# Mutating a minibinder against holo-ACP synthase

The binder covers a largely helical surface of holo-ACP synthase from *Cyclobacterium xiamenense*, where leucine and tryptophan side chains lie among many basic residues and a cluster of acidic ones. The 68-residue minibinder meets this surface with two helices and the loop between them.

Target sequence: MIGTDIEEIRRIERIGRDKPNLLRRLFFPEEWAHALTKPNPWQTLTGIWCAKEAVWKACSNRAKFGVRDVCIRHRPSGRPEVWIAGLDWSEGIEVSISHTAKYAVAVALGLTA

Starting binder: MTEEEKEALEELEFYVELYGLIVKGLIEDVEAGEFEGSEEAAIAAIKDKGRALKIFQSELKEFLKKNQ

Here is the predicted structure of the unmutated complex.
Amino acid sequence: MIGTDIEEIRRIERIGRDKPNLLRRLFFPEEWAHALTKPNPWQTLTGIWCAKEAVWKACSNRAKFGVRDVCIRHRPSGRPEVWIAGLDWSEGIEVSISHTAKYAVAVALGLTA
Amino acid sequence: MTEEEKEALEELEFYVELYGLIVKGLIEDVEAGEFEGSEEAAIAAIKDKGRALKIFQSELKEFLKKNQ
Repeated sequence: MIGTDIEEIRRIERIGRDKPNLLRRLFFPEEWAHALTKPNPWQTLTGIWCAKEAVWKACSNRAKFGVRDVCIRHRPSGRPEVWIAGLDWSEGIEVSISHTAKYAVAVALGLTA
Repeated sequence: MTEEEKEALEELEFYVELYGLIVKGLIEDVEAGEFEGSEEAAIAAIKDKGRALKIFQSELKEFLKKNQ
């Protein structure tokens, strides 16, 4: 299954300013900590959000989980990896993230293997 | 309610609030002429996030029925 998502970075930042506790609940602590190490944390957080939504769109018809149950981990190389809380099959999900100055986009592929 | 049921309710309320804010922000940006894209792209974005909102709204409604 393939999922994709695109988000305007400024809209996500606006939600974070208006409702900071809501946005904090979306991300795992390790996702938040990773973003804060980067030059543009809102760009990074929006990319992570896009990845979480892409995974949810790709896989939610196969199992019950929510968008915030998806954790986007980063290898030292920067490559994103997927883990889903409460599921032992998330190892087969691939995700890729890209951004511009204004947008982040992600694609998820629920392959498998 | 058990602690697990409280957590499930809070989760569903979280998604309804979050996706509600996303849809509202998209609509506001379109009305203000601040959406980056065509009218067709704006409609598609609103429909995409609106589908997610409807899913979580339906799940919340079903949760509340089962816990009446």

All structures and binding outcomes here are computer predictions, not measurements. Every mutation is in the binder, and each mutant is built on and compared with the running best, initially the starting design.

## Leu18His/Ile55Met

Carrying Leu18His/Ile55Met, the binder is predicted to attach far less firmly, so the starting design stays. In helix 1, binder Leu18 rests against target Leu22, Leu26 and Trp49, and histidine loses the Leu22 contact. In helix 2, methionine meets target Trp56 as isoleucine does. A polar ring in a greasy patch is the likelier problem, though the mutations are not tested separately.

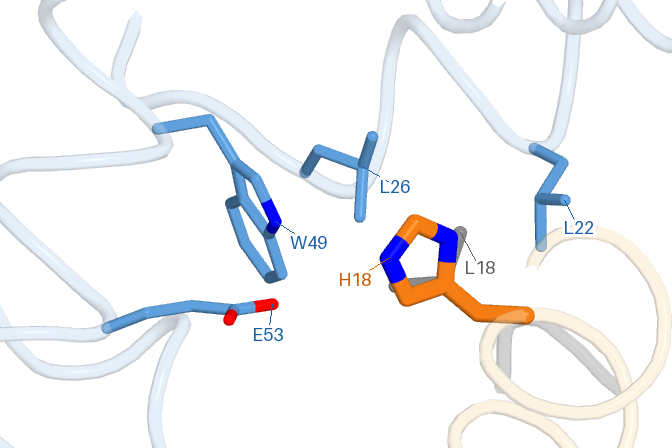
Leu18His near target Leu22, Leu26, Trp49 and Glu53, with the old side chain gray, the new one orange and target residues blue. The close-ups each come from a single predicted structure, whose polar contacts are dashed; the text follows the consensus of the predictions, so the two can differ.

## Tyr15His/Gly25Gln

The Tyr15His/Gly25Gln mutant is a keeper: it is predicted to bind better and becomes the running best. Histidine preserves tyrosine's hydrogen bonds to the backbone of target Val67 and Arg68. Farther along helix 1, glycine only grazes target Arg11 and Arg14, whereas glutamine lies against both and hydrogen-bonds to Arg11. That added reach may explain the gain.

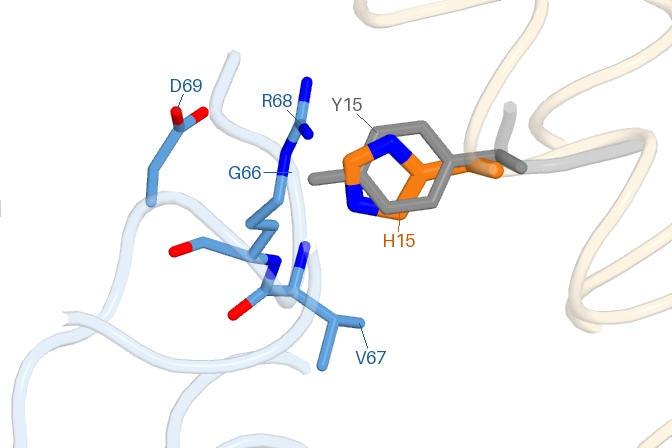
Tyr15His beside target Gly66, Val67, Arg68 and Asp69.

## Phe14Asn/Asp29Gln/Phe56Thr

The modeled complex suggests that Phe14Asn/Asp29Gln/Phe56Thr greatly loosens binding, and the mutant is discarded. Binder Asn14 stays against target Leu22, Arg25 and Leu26 but loses Arg68. Binder Gln29 trades salt bridges with target Arg11 and Arg14 for hydrogen bonds to Glu8 and Arg11. Threonine gives up the ring's hold on target Trp56, Gly66 and Val67. Lost aromatic surface and lost charge pairing could both contribute.

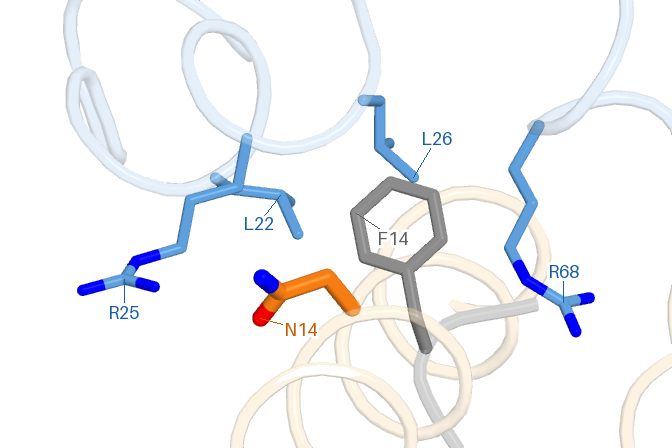
Phe14Asn among target Leu22, Arg25, Leu26 and Arg68.

## His15Phe/Glu17Lys/Asp48Glu

As a result of His15Phe/Glu17Lys/Asp48Glu, much predicted affinity is lost, and the running best stands. The mutant cannot be placed reliably on the target, so only the old contacts offer clues. Phenylalanine cannot reproduce histidine's side-chain hydrogen bonds, lysine brings positive charge near target Lys19, and a longer acid may disturb binder Asp48's salt bridge with target Lys57.

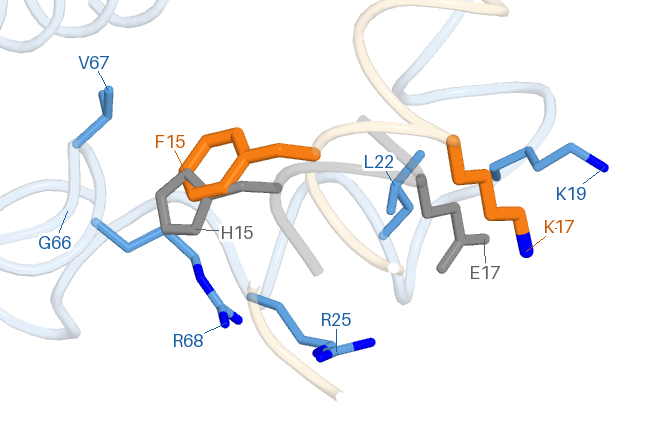
His15Phe and Glu17Lys with target Lys19, Leu22, Val67 and Arg68.

## Glu17Ile/Leu26Ile/Phe56Arg

With Glu17Ile/Leu26Ile/Phe56Arg, the binder is expected to hold on far less firmly, and none of these is kept. Binder Ile17 loses touch with target Leu22, while binder Ile26 still meets target Arg11. Arginine at position 56 merely brushes target Trp56 and Val67, suggesting that a flexible, charged chain is a poor substitute for the phenyl ring.

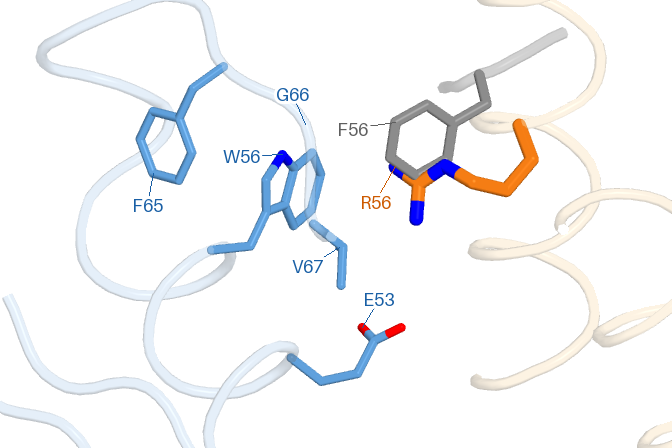
Phe56Arg near target Trp56, Phe65, Gly66 and Val67.

## Glu17Ser/Tyr19Pro

The Glu17Ser/Tyr19Pro mutant is one to drop, with far worse predicted binding. Beforehand, binder Glu17 touches target Leu22, and binder Tyr19 nestles against target Trp49, Glu53 and Val67, hydrogen-bonding to Glu53. The mutant's placement is too uncertain to give new contacts. Proline removes the ring and hydroxyl and, lacking a backbone amide hydrogen, probably disrupts helix 1.

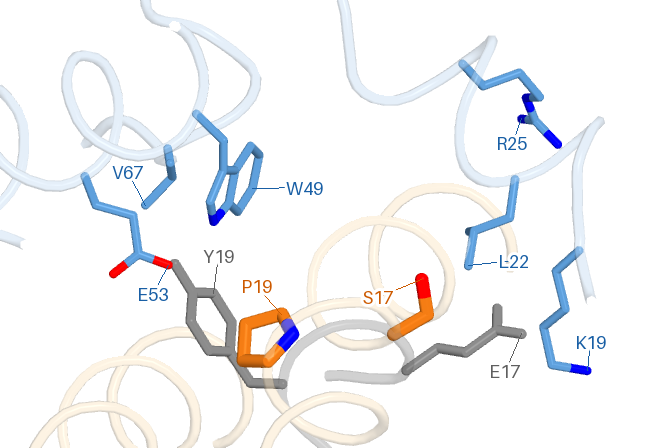
Tyr19Pro and Glu17Ser with target Leu22, Trp49, Glu53 and Val67.

## Asp48Glu/Lys49Tyr/Phe56Tyr

In the model, Asp48Glu/Lys49Tyr/Phe56Tyr sharply weakens binding, leaving the running best in place. Binder Lys49 forms salt bridges from helix 2 to target Asp5, Glu7 and Glu53, but tyrosine offers only a hydrogen bond to Glu7. Binder Glu48 and Tyr56 make no lasting target contact, although both look like conservative replacements. Helix 2 seems to lose much of its grip.

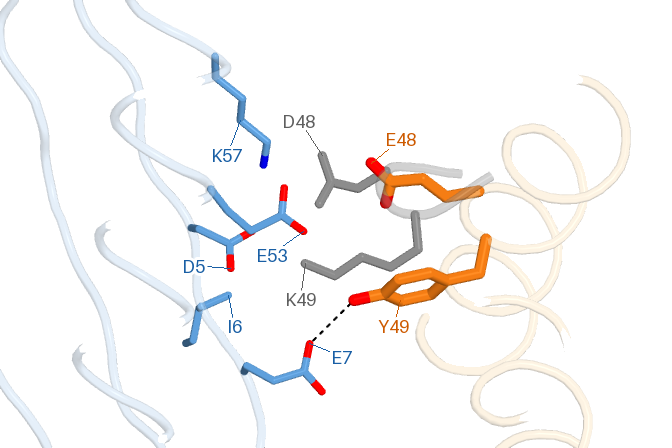
Lys49Tyr and Asp48Glu facing target Asp5, Glu7, Glu53 and Lys57.

## Glu36Gln/Lys49Tyr

Through Glu36Gln/Lys49Tyr, computed affinity falls steeply, and the pair is set aside. In the loop, binder Gln36 keeps a backbone hydrogen bond to target Tyr103 but loses the salt bridge with Lys102. Binder Tyr49 again only hydrogen-bonds to target Glu7. Its presence in both poor mutants suggests that the acidic cluster needs a positive partner.

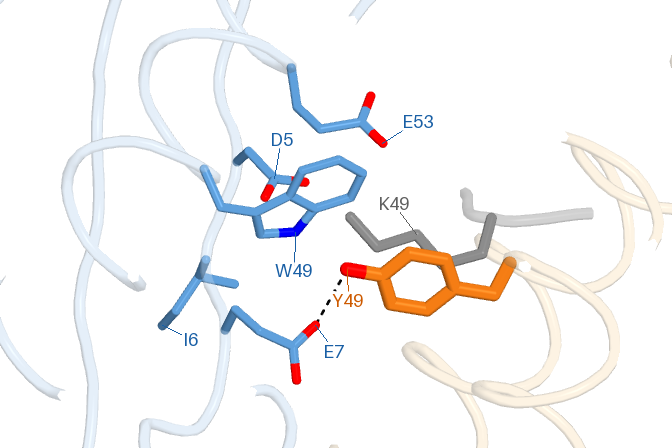
Lys49Tyr near target Asp5, Glu7, Trp49 and Glu53.

## His15Leu/Glu36Leu

Carrying His15Leu/Glu36Leu, the binder is predicted to attach about as firmly as before, so the running best is unchanged. Binder Leu15 forfeits the hydrogen bonds to the backbone of target Val67 and Arg68. Binder Leu36 loses the salt bridge with target Lys102 but still touches it, and now leans on Glu8, which replaces Tyr103 as its backbone hydrogen-bond partner. A loss and a gain may cancel, or both mutations may matter little.

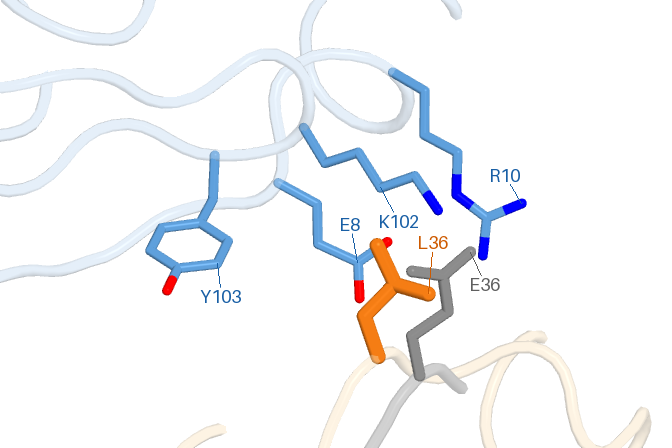
Glu36Leu beside target Glu8, Arg10, Lys102 and Tyr103.

## Ile22Phe/Glu36Leu

The Ile22Phe/Glu36Leu mutant is one to keep, binding better in the model and becoming the running best. Binder Ile22 only skims target Arg11, Ile15 and Trp49, while phenylalanine presses against all of them and Ile12. Binder Leu36 contacts target Glu8, Arg10, Lys102 and Tyr103, with backbone hydrogen bonds to Glu8 and Tyr103. The ring plausibly fills spare hydrophobic space, though the loop may share the credit.

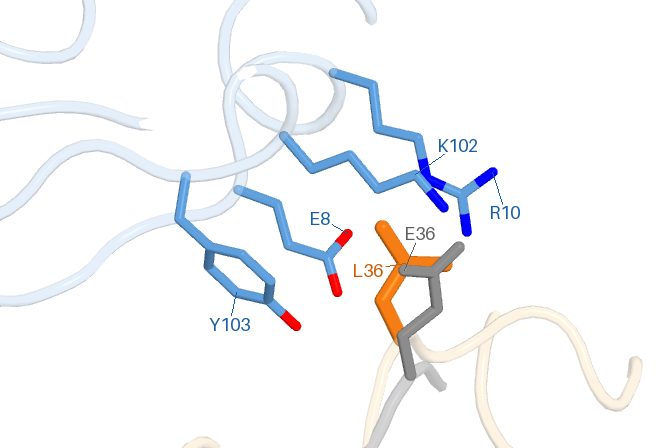
Glu36Leu with target Glu8, Arg10, Lys102 and Tyr103.

## Phe14Trp/Phe22Met

The modeled complex suggests that Phe14Trp/Phe22Met loosens binding, so both phenylalanines stay. Binder Trp14 has the same target neighbors as the smaller ring. Binder Met22 retains target Ile15 and Trp49 but loses Arg11 and Ile12, consistent with a site that prefers a broad aromatic side chain.

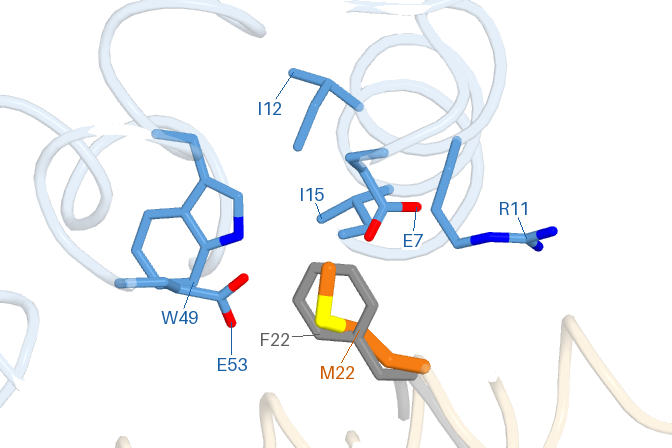
Phe22Met among target Arg11, Ile12, Ile15 and Trp49.

## Leu21Trp/Phe22Ile/Leu26Ala

As a result of Leu21Trp/Phe22Ile/Leu26Ala, predicted affinity is lost, and the mutant is dropped. Binder Trp21 adds target Arg14 to its position's contacts with Ile15 and Lys19. However, binder Ile22 keeps only target Arg11, which binder Ala26 scarcely reaches. Extra bulk at one position apparently does not make up for thinner packing nearby.

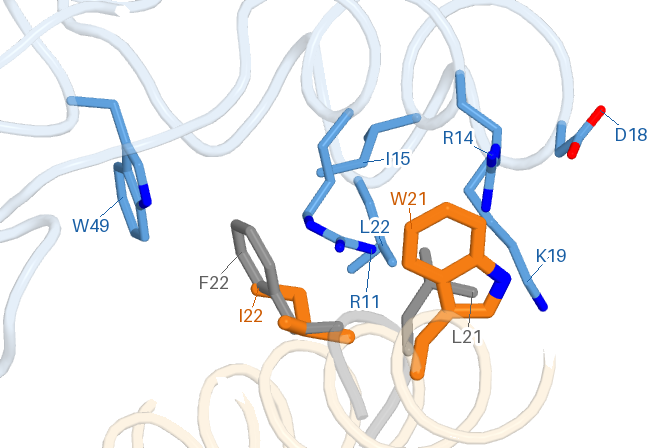
Leu21Trp and Phe22Ile near target Arg11, Arg14, Ile15, Lys19 and Trp49.

## Leu18Tyr/Glu62Gln

Bearing Leu18Tyr/Glu62Gln, the binder is expected to attach much less firmly, and neither mutation goes forward. Position 62 has no stable target contact either way. Binder Tyr18 keeps leucine's partners, adds target Ile15 and hydrogen-bonds to Trp49, so its own contacts do not explain the loss. Crowding is possible, since binder Tyr19 loses target Trp49 and binder Phe22 loses target Ile12.

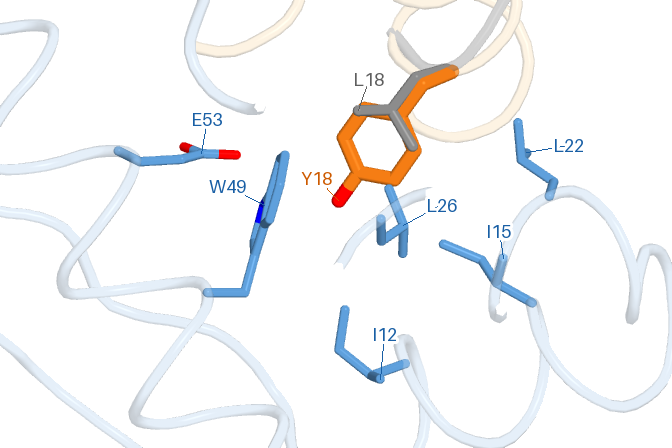
Leu18Tyr among target Ile15, Leu22, Leu26 and Trp49.

## Gln25Gly/Asp29Thr

The Gln25Gly/Asp29Thr mutant is a discard, predicted to bind far worse. Glycine surrenders glutamine's packing against target Arg11 and Arg14 and its hydrogen bond to Asp18. Threonine replaces aspartate's salt bridges to those arginines with a hydrogen bond to Arg11. Binder Glu28 also loses its salt bridge with target Arg14. This end of helix 1 appears to depend on reach, charge or both.

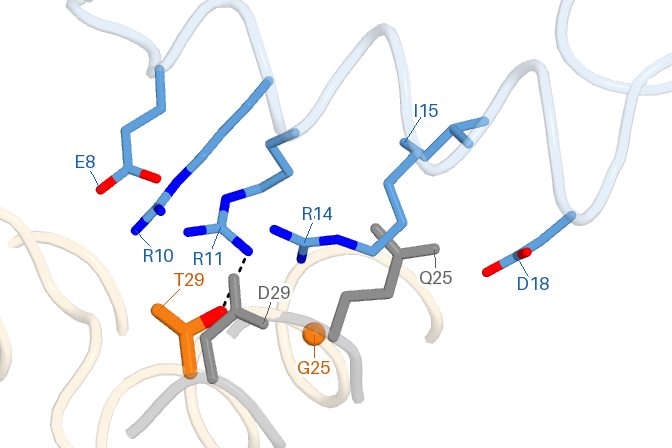
Asp29Thr and Gln25Gly facing target Glu8, Arg11, Arg14 and Asp18.

## Gly20Ala/Gln25Lys/Glu59Arg

Modeling suggests that Gly20Ala/Gln25Lys/Glu59Arg tightens binding, making this mutant the running best. Binder Lys25 turns the hydrogen bond with target Asp18 into a salt bridge and lies along Arg11 and Ile15, despite the like charge of nearby Arg14. Where glutamate hardly meets target Lys64, binder Arg59 rests against it and hydrogen-bonds to the backbone of target Phe65. Binder Ala20 makes no sustained target contact but may stabilize the helix. Any of these could contribute.

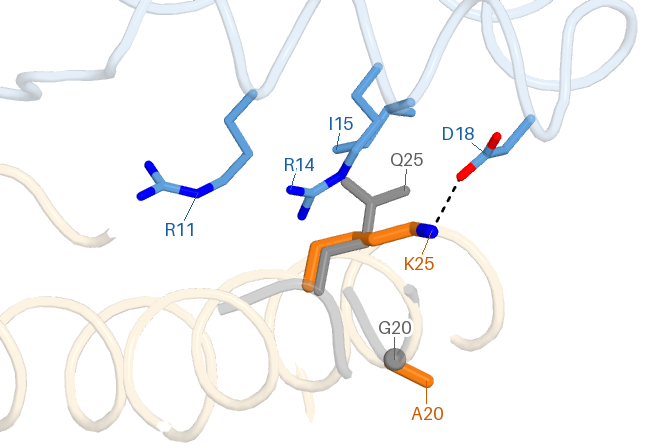
Gln25Lys and Gly20Ala with target Arg11, Arg14, Ile15 and Asp18.

## Glu10Lys/Phe14Ile/Asp48Ala

With Glu10Lys/Phe14Ile/Asp48Ala, much computed affinity is lost, and the running best is retained. No dependable bound arrangement emerges. The mutations remove the acids that pair with target Arg25 and Lys57, along with the ring covering target Leu22 and Leu26, and any of these losses might be responsible.

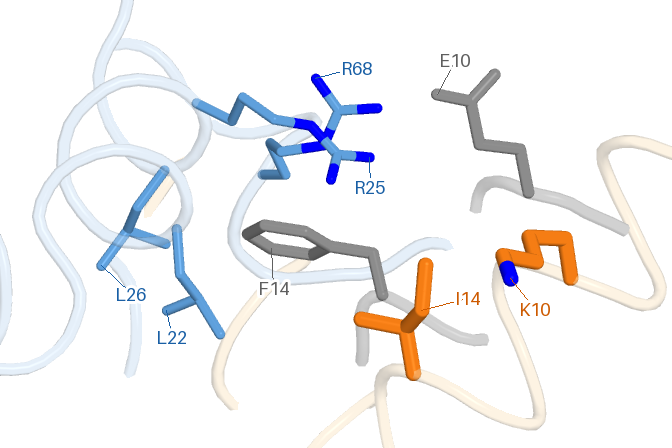
Phe14Ile and Glu10Lys, overlaid on the earlier design's pose, near target Leu22, Arg25, Leu26 and Arg68.

## The resulting design

The overall best is the Gly20Ala/Gln25Lys/Glu59Arg mutant. Relative to the start it carries Tyr15His/Gly20Ala/Ile22Phe/Gly25Lys/Glu36Leu/Glu59Arg, and it is predicted to bind far better, through a confidently modeled interface.

Final binder: MTEEEKEALEELEFHVELYALFVKKLIEDVEAGEFLGSEEAAIAAIKDKGRALKIFQSRLKEFLKKNQ

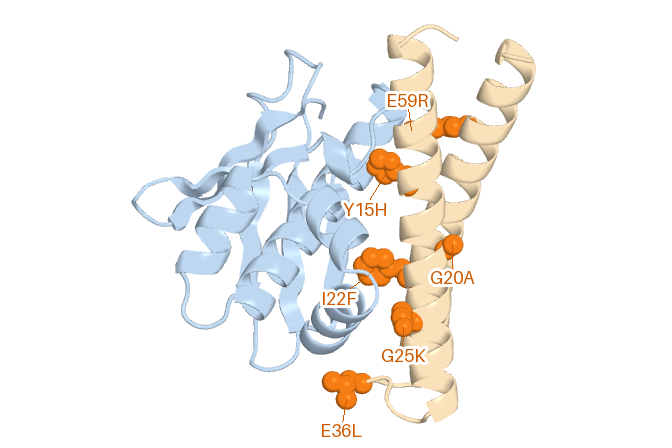
The whole final complex, with the target pale blue, the binder pale orange and side chains that differ from the start as orange spheres.

## What this target wants from a binder

Because the mutations come in groups, preferences at single positions are inferences. The predictions favor a hydrophobic face on helix 1, with binder Phe14, Leu18, Tyr19 and Phe22 covering the patch formed by target Ile12, Ile15, Leu22, Leu26 and Trp49. On helix 2, they favor binder Phe56 against target Trp56.

Around this core, the favored designs pair charges: binder Glu10 with target Arg25, binder Lys25 with target Asp18, binder Asp29 with target Arg11 and Arg14, binder Asp48 with target Lys57, and binder Lys49 with target Asp5 and Glu53. Binder His15 and Arg59 hydrogen-bond to the target backbone, while Leu36 adds packing from the loop.

The predictions disfavor mutants that put histidine or tyrosine at binder position 18, introduce proline into helix 1, replace the phenylalanines at 14, 22 or 56, neutralize 29 or 49, or alter Asp48. A larger side chain seems to help only where the target has room for it.